# Mutations in a minibinder against an M15 family metallopeptidase

The target is an M15 family metallopeptidase from Chryseobacterium piperi.

Target sequence: MVNLLRNQLIIFTGLRWSILKDSTLRNLEGVHPNLQKIIKTTITDSPVSFTVVEGLRTRARQQALFAQGRTRFGPRVTNVDGIKRRSNHQAKPDGFGHVVDIYPYFLGQVQVNHKDTIKNLRLIADHIKKIARSLNLEISWGGDW

Starting binder sequence: MEPDLYLAIAEALYRAGLPFMPIYAYFPVPSSGGRAARRELREARRLDREDYRERRRAVRAAR

Predicted starting complex, target first:
Amino acid sequence: MVNLLRNQLIIFTGLRWSILKDSTLRNLEGVHPNLQKIIKTTITDSPVSFTVVEGLRTRARQQALFAQGRTRFGPRVTNVDGIKRRSNHQAKPDGFGHVVDIYPYFLGQVQVNHKDTIKNLRLIADHIKKIARSLNLEISWGGDW
Amino acid sequence: MEPDLYLAIAEALYRAGLPFMPIYAYFPVPSSGGRAARRELREARRLDREDYRERRRAVRAAR
């Protein structure tokens, strides 16, 4: 009993947290401190494990994405060139990114398309909204639109 | 919202190299609550909704 509970706690707090922490911390670099706080607080208490896949996006990356399906092979994914028009992920006038992309995350795998993915995202988004309200901050989730 | 459409858009874009499961946050300038800050907030939300619509159109066109 005790060893089983301890093992489950180690797996939950050690392995998942460690993996999520490293990639999430990297992808939160340059994201607004209040959004970082919302995400970090949510991760420690989320009913569904998740990871931040992208946060602040460089102009160069936006230009590379724009080139897809134009001058680079691959499907078109954006009409925003990063210069004439800026992505919402690029730095705002305060110098920070104000958008993060999140996905449910289980055992080292991003959950992209699963029968439970939208339900899991709603659970995560509801918890993010709860944390944001407690900090008197406003967020939107694209799944509500 | 149509959950199947939202997920299809997000999957197609993710596999094409563009993560798209956005959480948008709105932070007014330090003097929050002013008219200028509220107008910027409304504009930011409008641009975020347009970003979603553009991505949906792009996925449909690539079918």
């Amino acid at each position: 009993m005790v060893n089983l509970l301890r093992n489950q706690l180690i797996i939950f707090t050690g392995l998942r947290w460690s993996i999520l922490k490293d990639s999430t911390l990297r992808n939160l670099e340059g994201v607004h401190p209040n959004l970082q706080k919302i995400i970090k607080t949510t991760i420690t208490d989320s009913p569904v494990s998740f990871t931040v896949v992208e946060g602040l996006r460089t102009r160069a990356r936006q230009q590379a994405l724009f080139a897809q399906g134009r001058t680079r092979f691959g499907p078109r994914v954006t009409n925003v060139d990063g210069i004439k028009r800026r992505s919402n992920h690029q730095a705002k006038p305060d110098g920070f990114g104000h958008v993060v992309d999140i996905y449910p995350y289980f055992l080292g795998q991003v959950q992209v398309n699963h029968k439970d993915t939208i339900k899991n995202l709603r659970l995560i988004a509801d918890h993010i909204k709860k944390i944001a309200r407690s900090l008197n901050l406003e967020i939107s989730w694209g799944g509500d639109w | 919202m149509e959950p199947d459409l939202y997920l299809a858009i997000a999957e197609a874009l993710y596999r094409a190299g563009l993560p798209f499961m956005p959480i948008y946050a709105y932070f007014p300038v330090p003097s929050s609550g002013g008219r200028a800050a509220r107008r910027e907030l409304r504009e930011a939300r409008r641009l975020d909704r347009e970003d979603y619509r553009e991505r949906r159109r792009a996925v449909r066109a690539a079918r």

All structures here are computer models, and every effect on binding is predicted from them rather than measured.

1. I23L changes a binder loop residue that sits in a hydrophobic pocket formed by target V100, I102, I128, I139 and W141. Predicted affinity is essentially unchanged, so the starting design remains the parent sequence. Leucine keeps the backbone hydrogen bond to target V100 and still meets I128 and W141, apparently enough here despite losing I102 and I139.

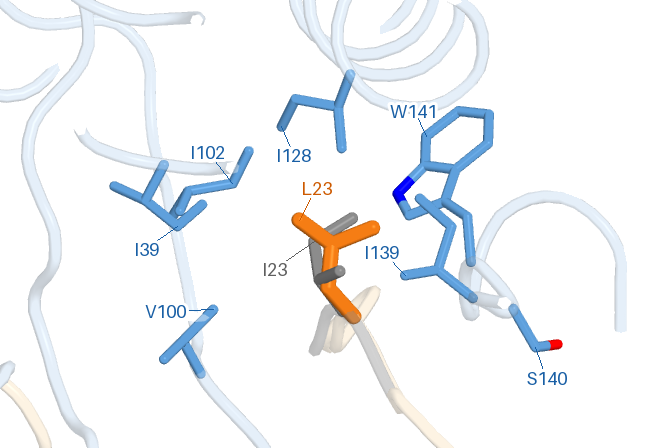
I23L among target V100, I102, I128, I139 and W141, with the old side chain gray, the new one orange and target residues blue. Here and below, any dashes link polar atoms that lie close in one sampled model; the discussion ignores those that don't recur across predictions.

2. Y26L replaces a tyrosine on the binder's strand that lies across target E138, I139 and S140. Predicted affinity rises, and this variant becomes the parent sequence. Leucine touches only target E138, keeping the backbone hydrogen bond to it. The ring is evidently dispensable, although the contacts do not explain the gain.

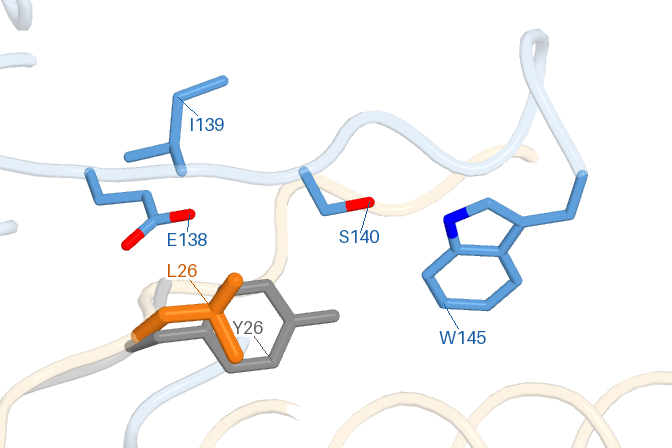
Y26L beside target E138, I139, S140 and W145.

3. L47I alters a residue in the binder's second helix that only grazes target V80, R85, R86 and N88. Predicted affinity holds steady, and the mutation is not kept. Isoleucine skims the same residues, so moving the branch point probably matters little. Binder D48 picks up a hydrogen bond to target N88 without evident benefit.

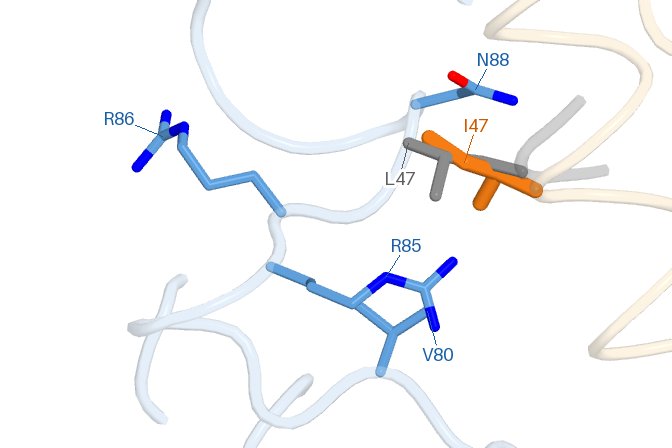
L47I near target V80, R85, R86 and N88.

4. F20M/R45Y changes a binder loop residue resting on target D101 and Y103, and a second-helix residue lying against target W145. Predicted affinity falls. Methionine keeps both partners and tyrosine adds a hydrogen bond to target S140, but binder Y24 loses its bond to target K92 and the first helix's contacts rearrange. Neither mutation can be blamed separately.

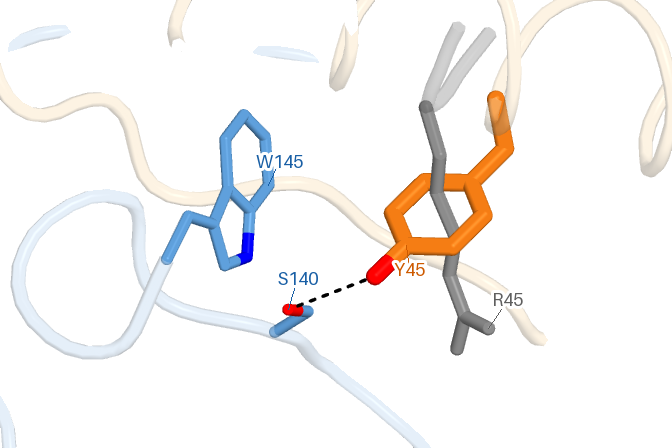
R45Y with target S140 and W145, the old binder overlaid on the new pose.

5. I23L returns, now alongside Y26L, with the binder's isoleucine again in the pocket around target I102, I128 and W141. This time predicted affinity drops. Leucine loses target I102 while retaining the other pocket contacts. It misses that residue in both backgrounds, which suggests isoleucine fits more fully, though the contacts do not show why only this background pays a price.

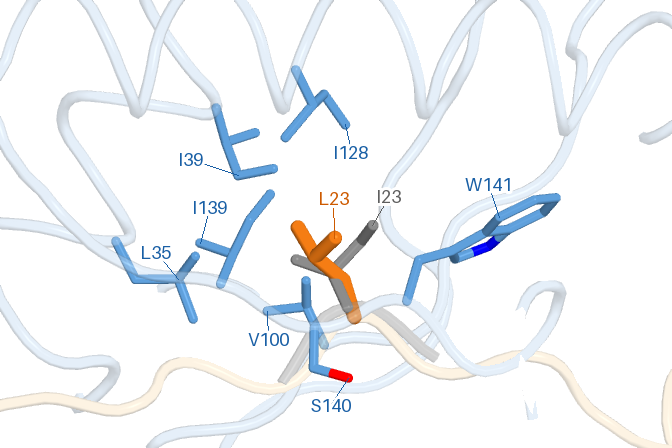
I23L surrounded by target V100, I128, I139 and W141.

6. D48E lengthens an acidic side chain in the binder's second helix that leans on target W145. The variant gains predicted affinity, and D48E joins Y26L in the parent sequence. Glutamate keeps that contact and hydrogen bonds to target N88. Aspartate makes this bond in only some models, so the extra methylene may bring it within more comfortable reach.

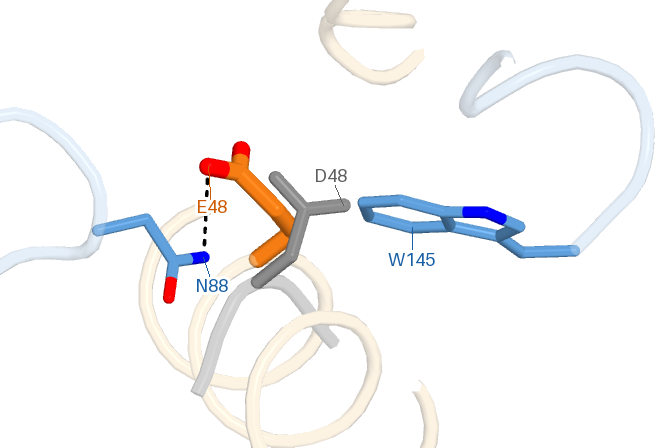
D48E with target N88 and W145.

7. E48K reverses the charge of the same binder residue, which bonds to target N88 and touches W145. Predicted affinity declines. Lysine still lies against target W145 but bonds to the backbone of G142 instead, and several contacts of the binder's first helix change. Losing the link to target N88 is a plausible contributor.

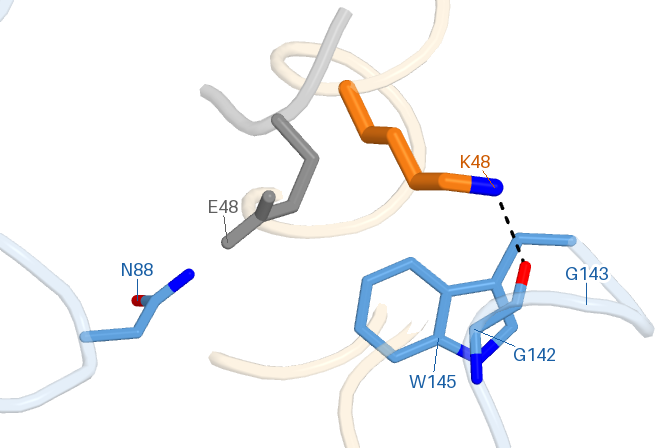
E48K near target N88, G142, G143 and W145.

8. L47A trims the neighbouring binder leucine, which in the current parent sequence rests against target N88. The result is lower predicted affinity. Alanine merely brushes target R85, and the hydrogen bonds from binder Y24 to target K92 and from binder R45 to target W145 disappear. Since isoleucine was tolerated earlier, bulk here probably helps seat the second helix.

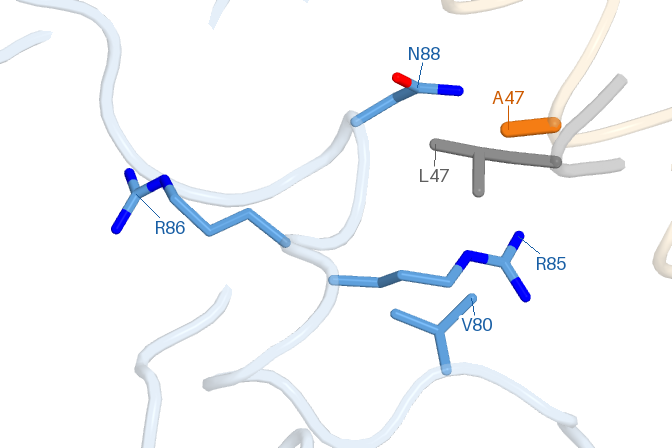
L47A facing target V80, R85, R86 and N88.

9. I9S puts a small polar residue in the binder's first helix, where isoleucine nestles among target V53, Y103, V110 and V112. Predicted affinity falls. Serine retains only a glancing contact with target V110, and is presumably too short and too polar to cover this hydrophobic patch.

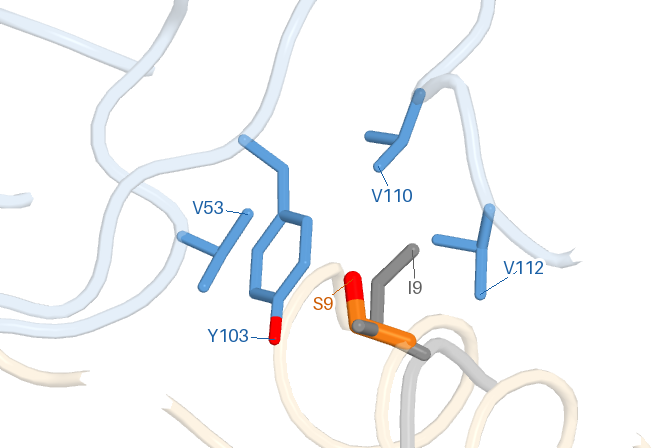
I9S with target V53, Y103, V110 and V112.

10. L5I changes another first-helix residue of the binder, one that touches target V53. Predicted affinity goes down. Isoleucine finds no stable partner, and the binder shifts, bringing its Y6 and L7 against target I118 while its I9 leaves target V53. A beta-branched side chain may suit this helical position less well than leucine.

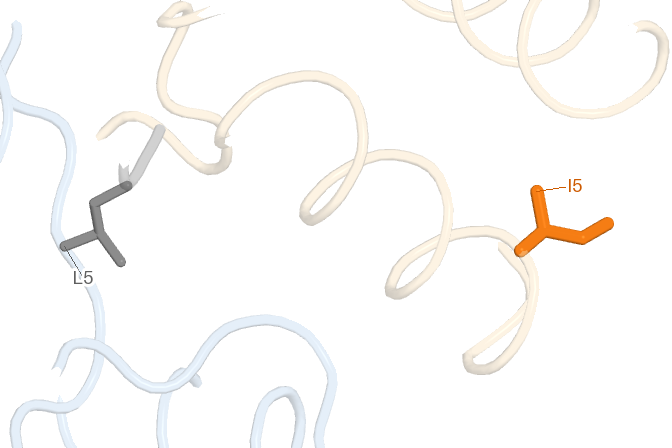
L5I with the old binder overlaid on the new pose and no target residue close enough to draw.

11. P22S/Y24F alters two binder loop residues. P22 contacts target G142 and W145, while Y24 lies against target N88, V99 and W145 and hydrogen bonds to K92 and the S140 backbone. The pair lowers predicted affinity. Serine now bonds to target D101 and I102, and phenylalanine enters the pocket that held binder I23. The segment appears to slip by one residue, giving up its former contacts, but the two mutations' effects cannot be separated.

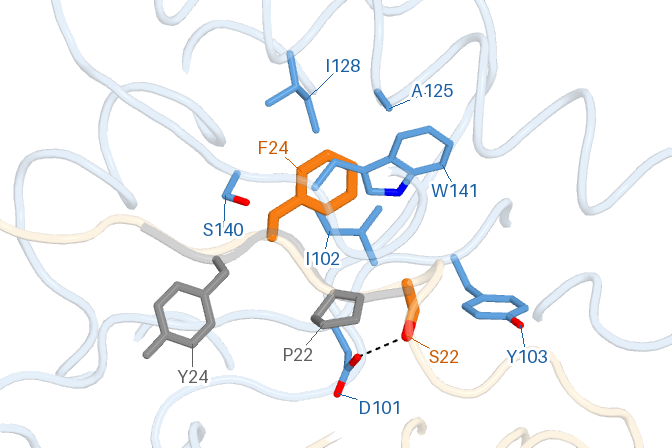
P22S/Y24F among target D101, I102, Y103, I128 and W141.

12. F27H replaces a binder strand residue that sits against target H32, N34, L35 and L137. Predicted affinity decreases. Histidine makes no lasting contact with the target, suggesting that a smaller, more polar ring is a poor match for this leucine-lined patch.

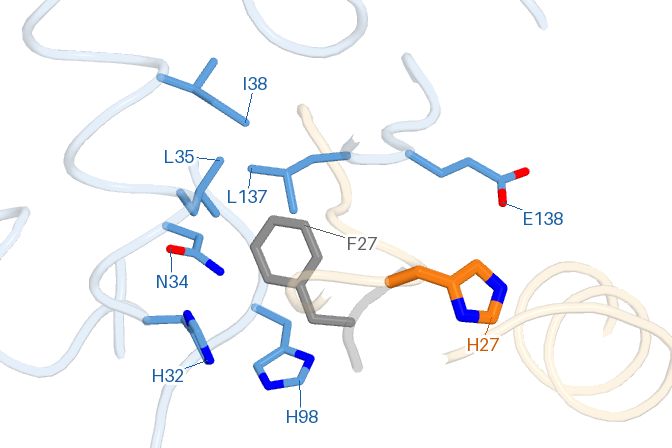
F27H near target H32, N34, L35 and L137.

13. D4W places a large aromatic residue near the binder's N terminus, where aspartate forms a salt bridge with target R61. The variant loses predicted affinity. Tryptophan settles on no target residue, and the binder moves, pulling its L5 and I9 off target V53. The salt bridge may help position the first helix in this arrangement.

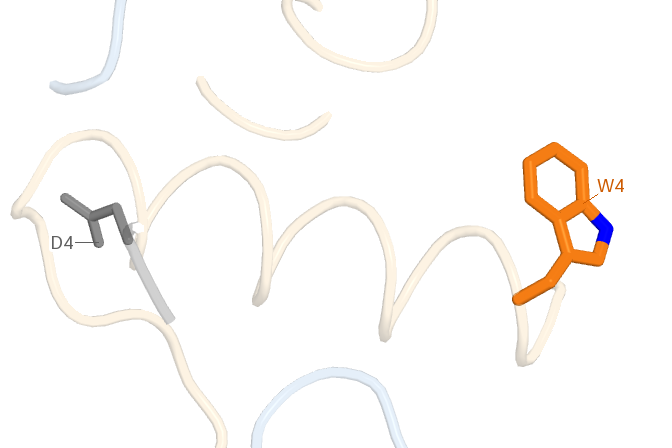
D4W with the old binder superimposed on the new pose and no target residue near enough to show.

14. L13Q/Y24H changes a first-helix binder leucine that touches target Y103 and V112, together with the loop tyrosine at target N88, K92, V99, S140 and W145. Predicted affinity rises, and both mutations enter the parent sequence. Glutamine only grazes target I118, while histidine lies against target D101 and Y103 and makes a backbone hydrogen bond to I102. The binder has repositioned, with its strand sliding by three residues: L26 takes the old I23 pocket and F27 the old Y24 site. Binder L5 now reaches target Y103 and V112, binder Y6 bonds to target D101, and the salt bridge to target R61 is gone. The gain may come from this whole rearrangement, and neither mutation can be credited alone.

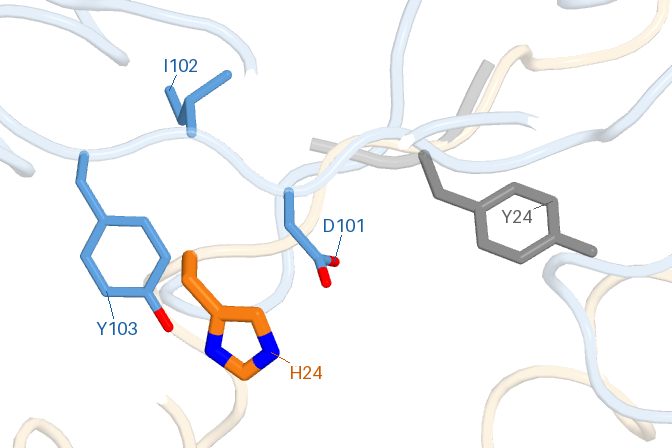
Y24H with target D101, I102 and Y103, the old binder overlaid on the new pose.

15. P28Y replaces a proline on the binder's strand that now rests on target H32, L35 and H98. Predicted affinity stays about level, and the parent sequence stands. Tyrosine occupies the site at target N88, V99 and W145, bonding to K92 and the S140 backbone just as binder Y24 once did. The binder shifts again, regaining the salt bridge to target R61 but losing the new contacts of its L5 and Y6, so gains and losses may cancel.

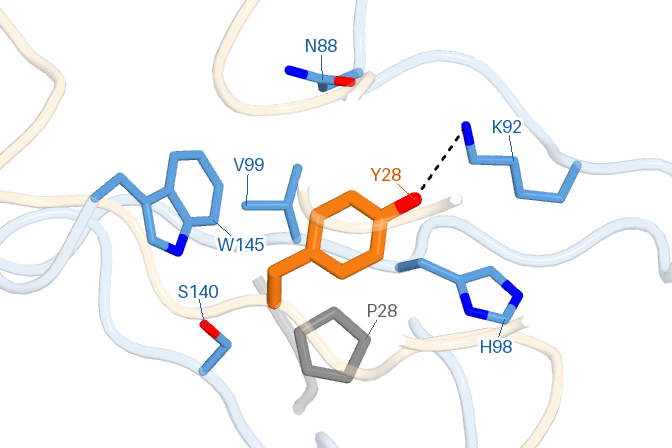
P28Y among target N88, K92, V99, S140 and W145, the old binder overlaid on the new pose.

16. L18K/P28Y combines the same replacement of the proline at target H32, L35 and H98 with a change to a binder loop leucine that touches target I118. There is no appreciable change in predicted affinity, and neither mutation is kept. Lysine just brushes target N113, while tyrosine again bonds to target K92 and S140. The binder shifts much as it does with P28Y alone, so the leucine seems dispensable in that arrangement.

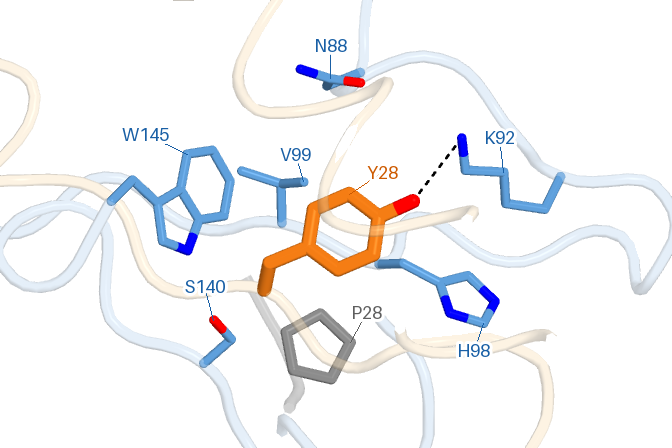
P28Y in the double variant, beside target N88, K92, S140 and W145, with the old binder laid over the new pose.

17. L18K alone substitutes the binder leucine at target I118 while leaving the proline in place. Predicted affinity falls. Lysine again only skims target N113, and the binder moves, losing the contacts of its L5 with target Y103 and V112 and of its Y6 with target D101. Binder D4 pairs with target R61 but also approaches the like-charged E54. The leucine probably steadies the parent sequence's pose, and P28Y appears to compensate for its loss.

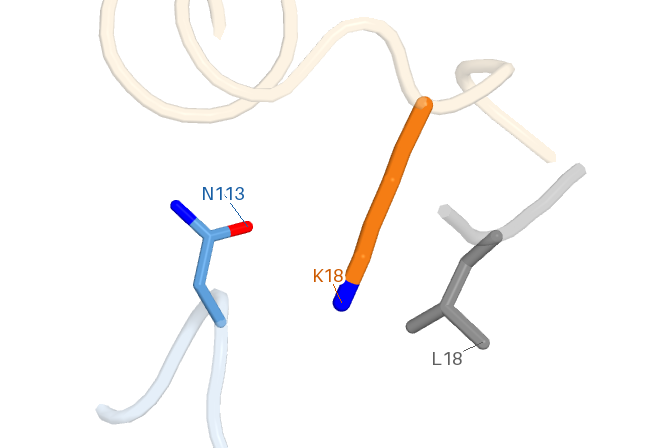
L18K near target N113, the old binder overlaid on the new pose.

18. L26F enlarges the binder strand residue now tucked among target V100, I102, I128 and W141. Predicted affinity is much the same, so leucine stays. Phenylalanine keeps the backbone bond to target V100 and trades packing against that residue for A125 and I139. The pocket seems to accept a ring without rewarding it.

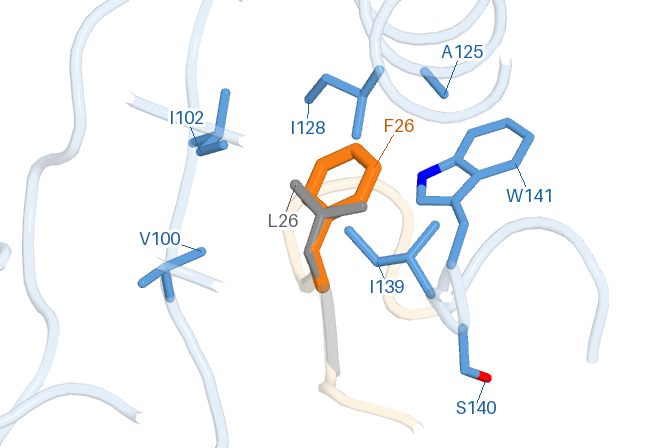
L26F among target V100, I102, A125, I128, I139 and W141.

The best design is variant 14, which carries L13Q/Y24H/Y26L/D48E and has a far higher predicted affinity than the starting binder.

Final binder sequence: MEPDLYLAIAEAQYRAGLPFMPIHALFPVPSSGGRAARRELREARRLEREDYRERRRAVRAAR

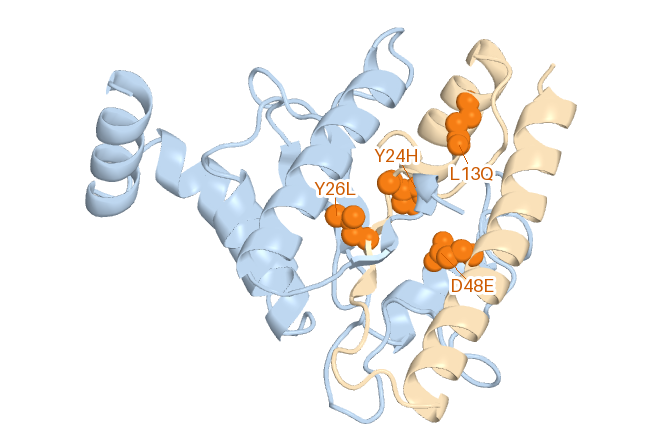
The whole final complex, with the target pale blue, the binder pale orange and the side chains that differ from the start as orange spheres.

The predictions favor a binder whose loop and strand pair with the target's backbone. In the confidently modelled final complex, binder H24, A25, L26, F27 and V29 bond to target I102, G142, V100, S140 and E138, respectively. This segment should put a sizeable hydrophobic side chain into the pocket around target I128 and W141, where leucine and phenylalanine at binder position 26 do about equally well. An aromatic ring, here binder F27, repeatedly occupies the site at target N88, V99 and W145. Because the register can slide, these sites are a better guide than binder residue numbers, and Q13 and H24 are supported only as a pair.

On the binder's helices, the models favor hydrophobic L5 and I9 near target Y103, glutamate at 48 to reach target N88, and a bulky aliphatic residue at 47. In the loop, they favor L18 against target I118. They argue against lysine at binder position 18 on its own and, in the earlier pose, against tryptophan at 4, isoleucine at 5, serine at 9, histidine at 27, alanine at 47 and lysine at 48. Leucine at 23 is at best neutral there.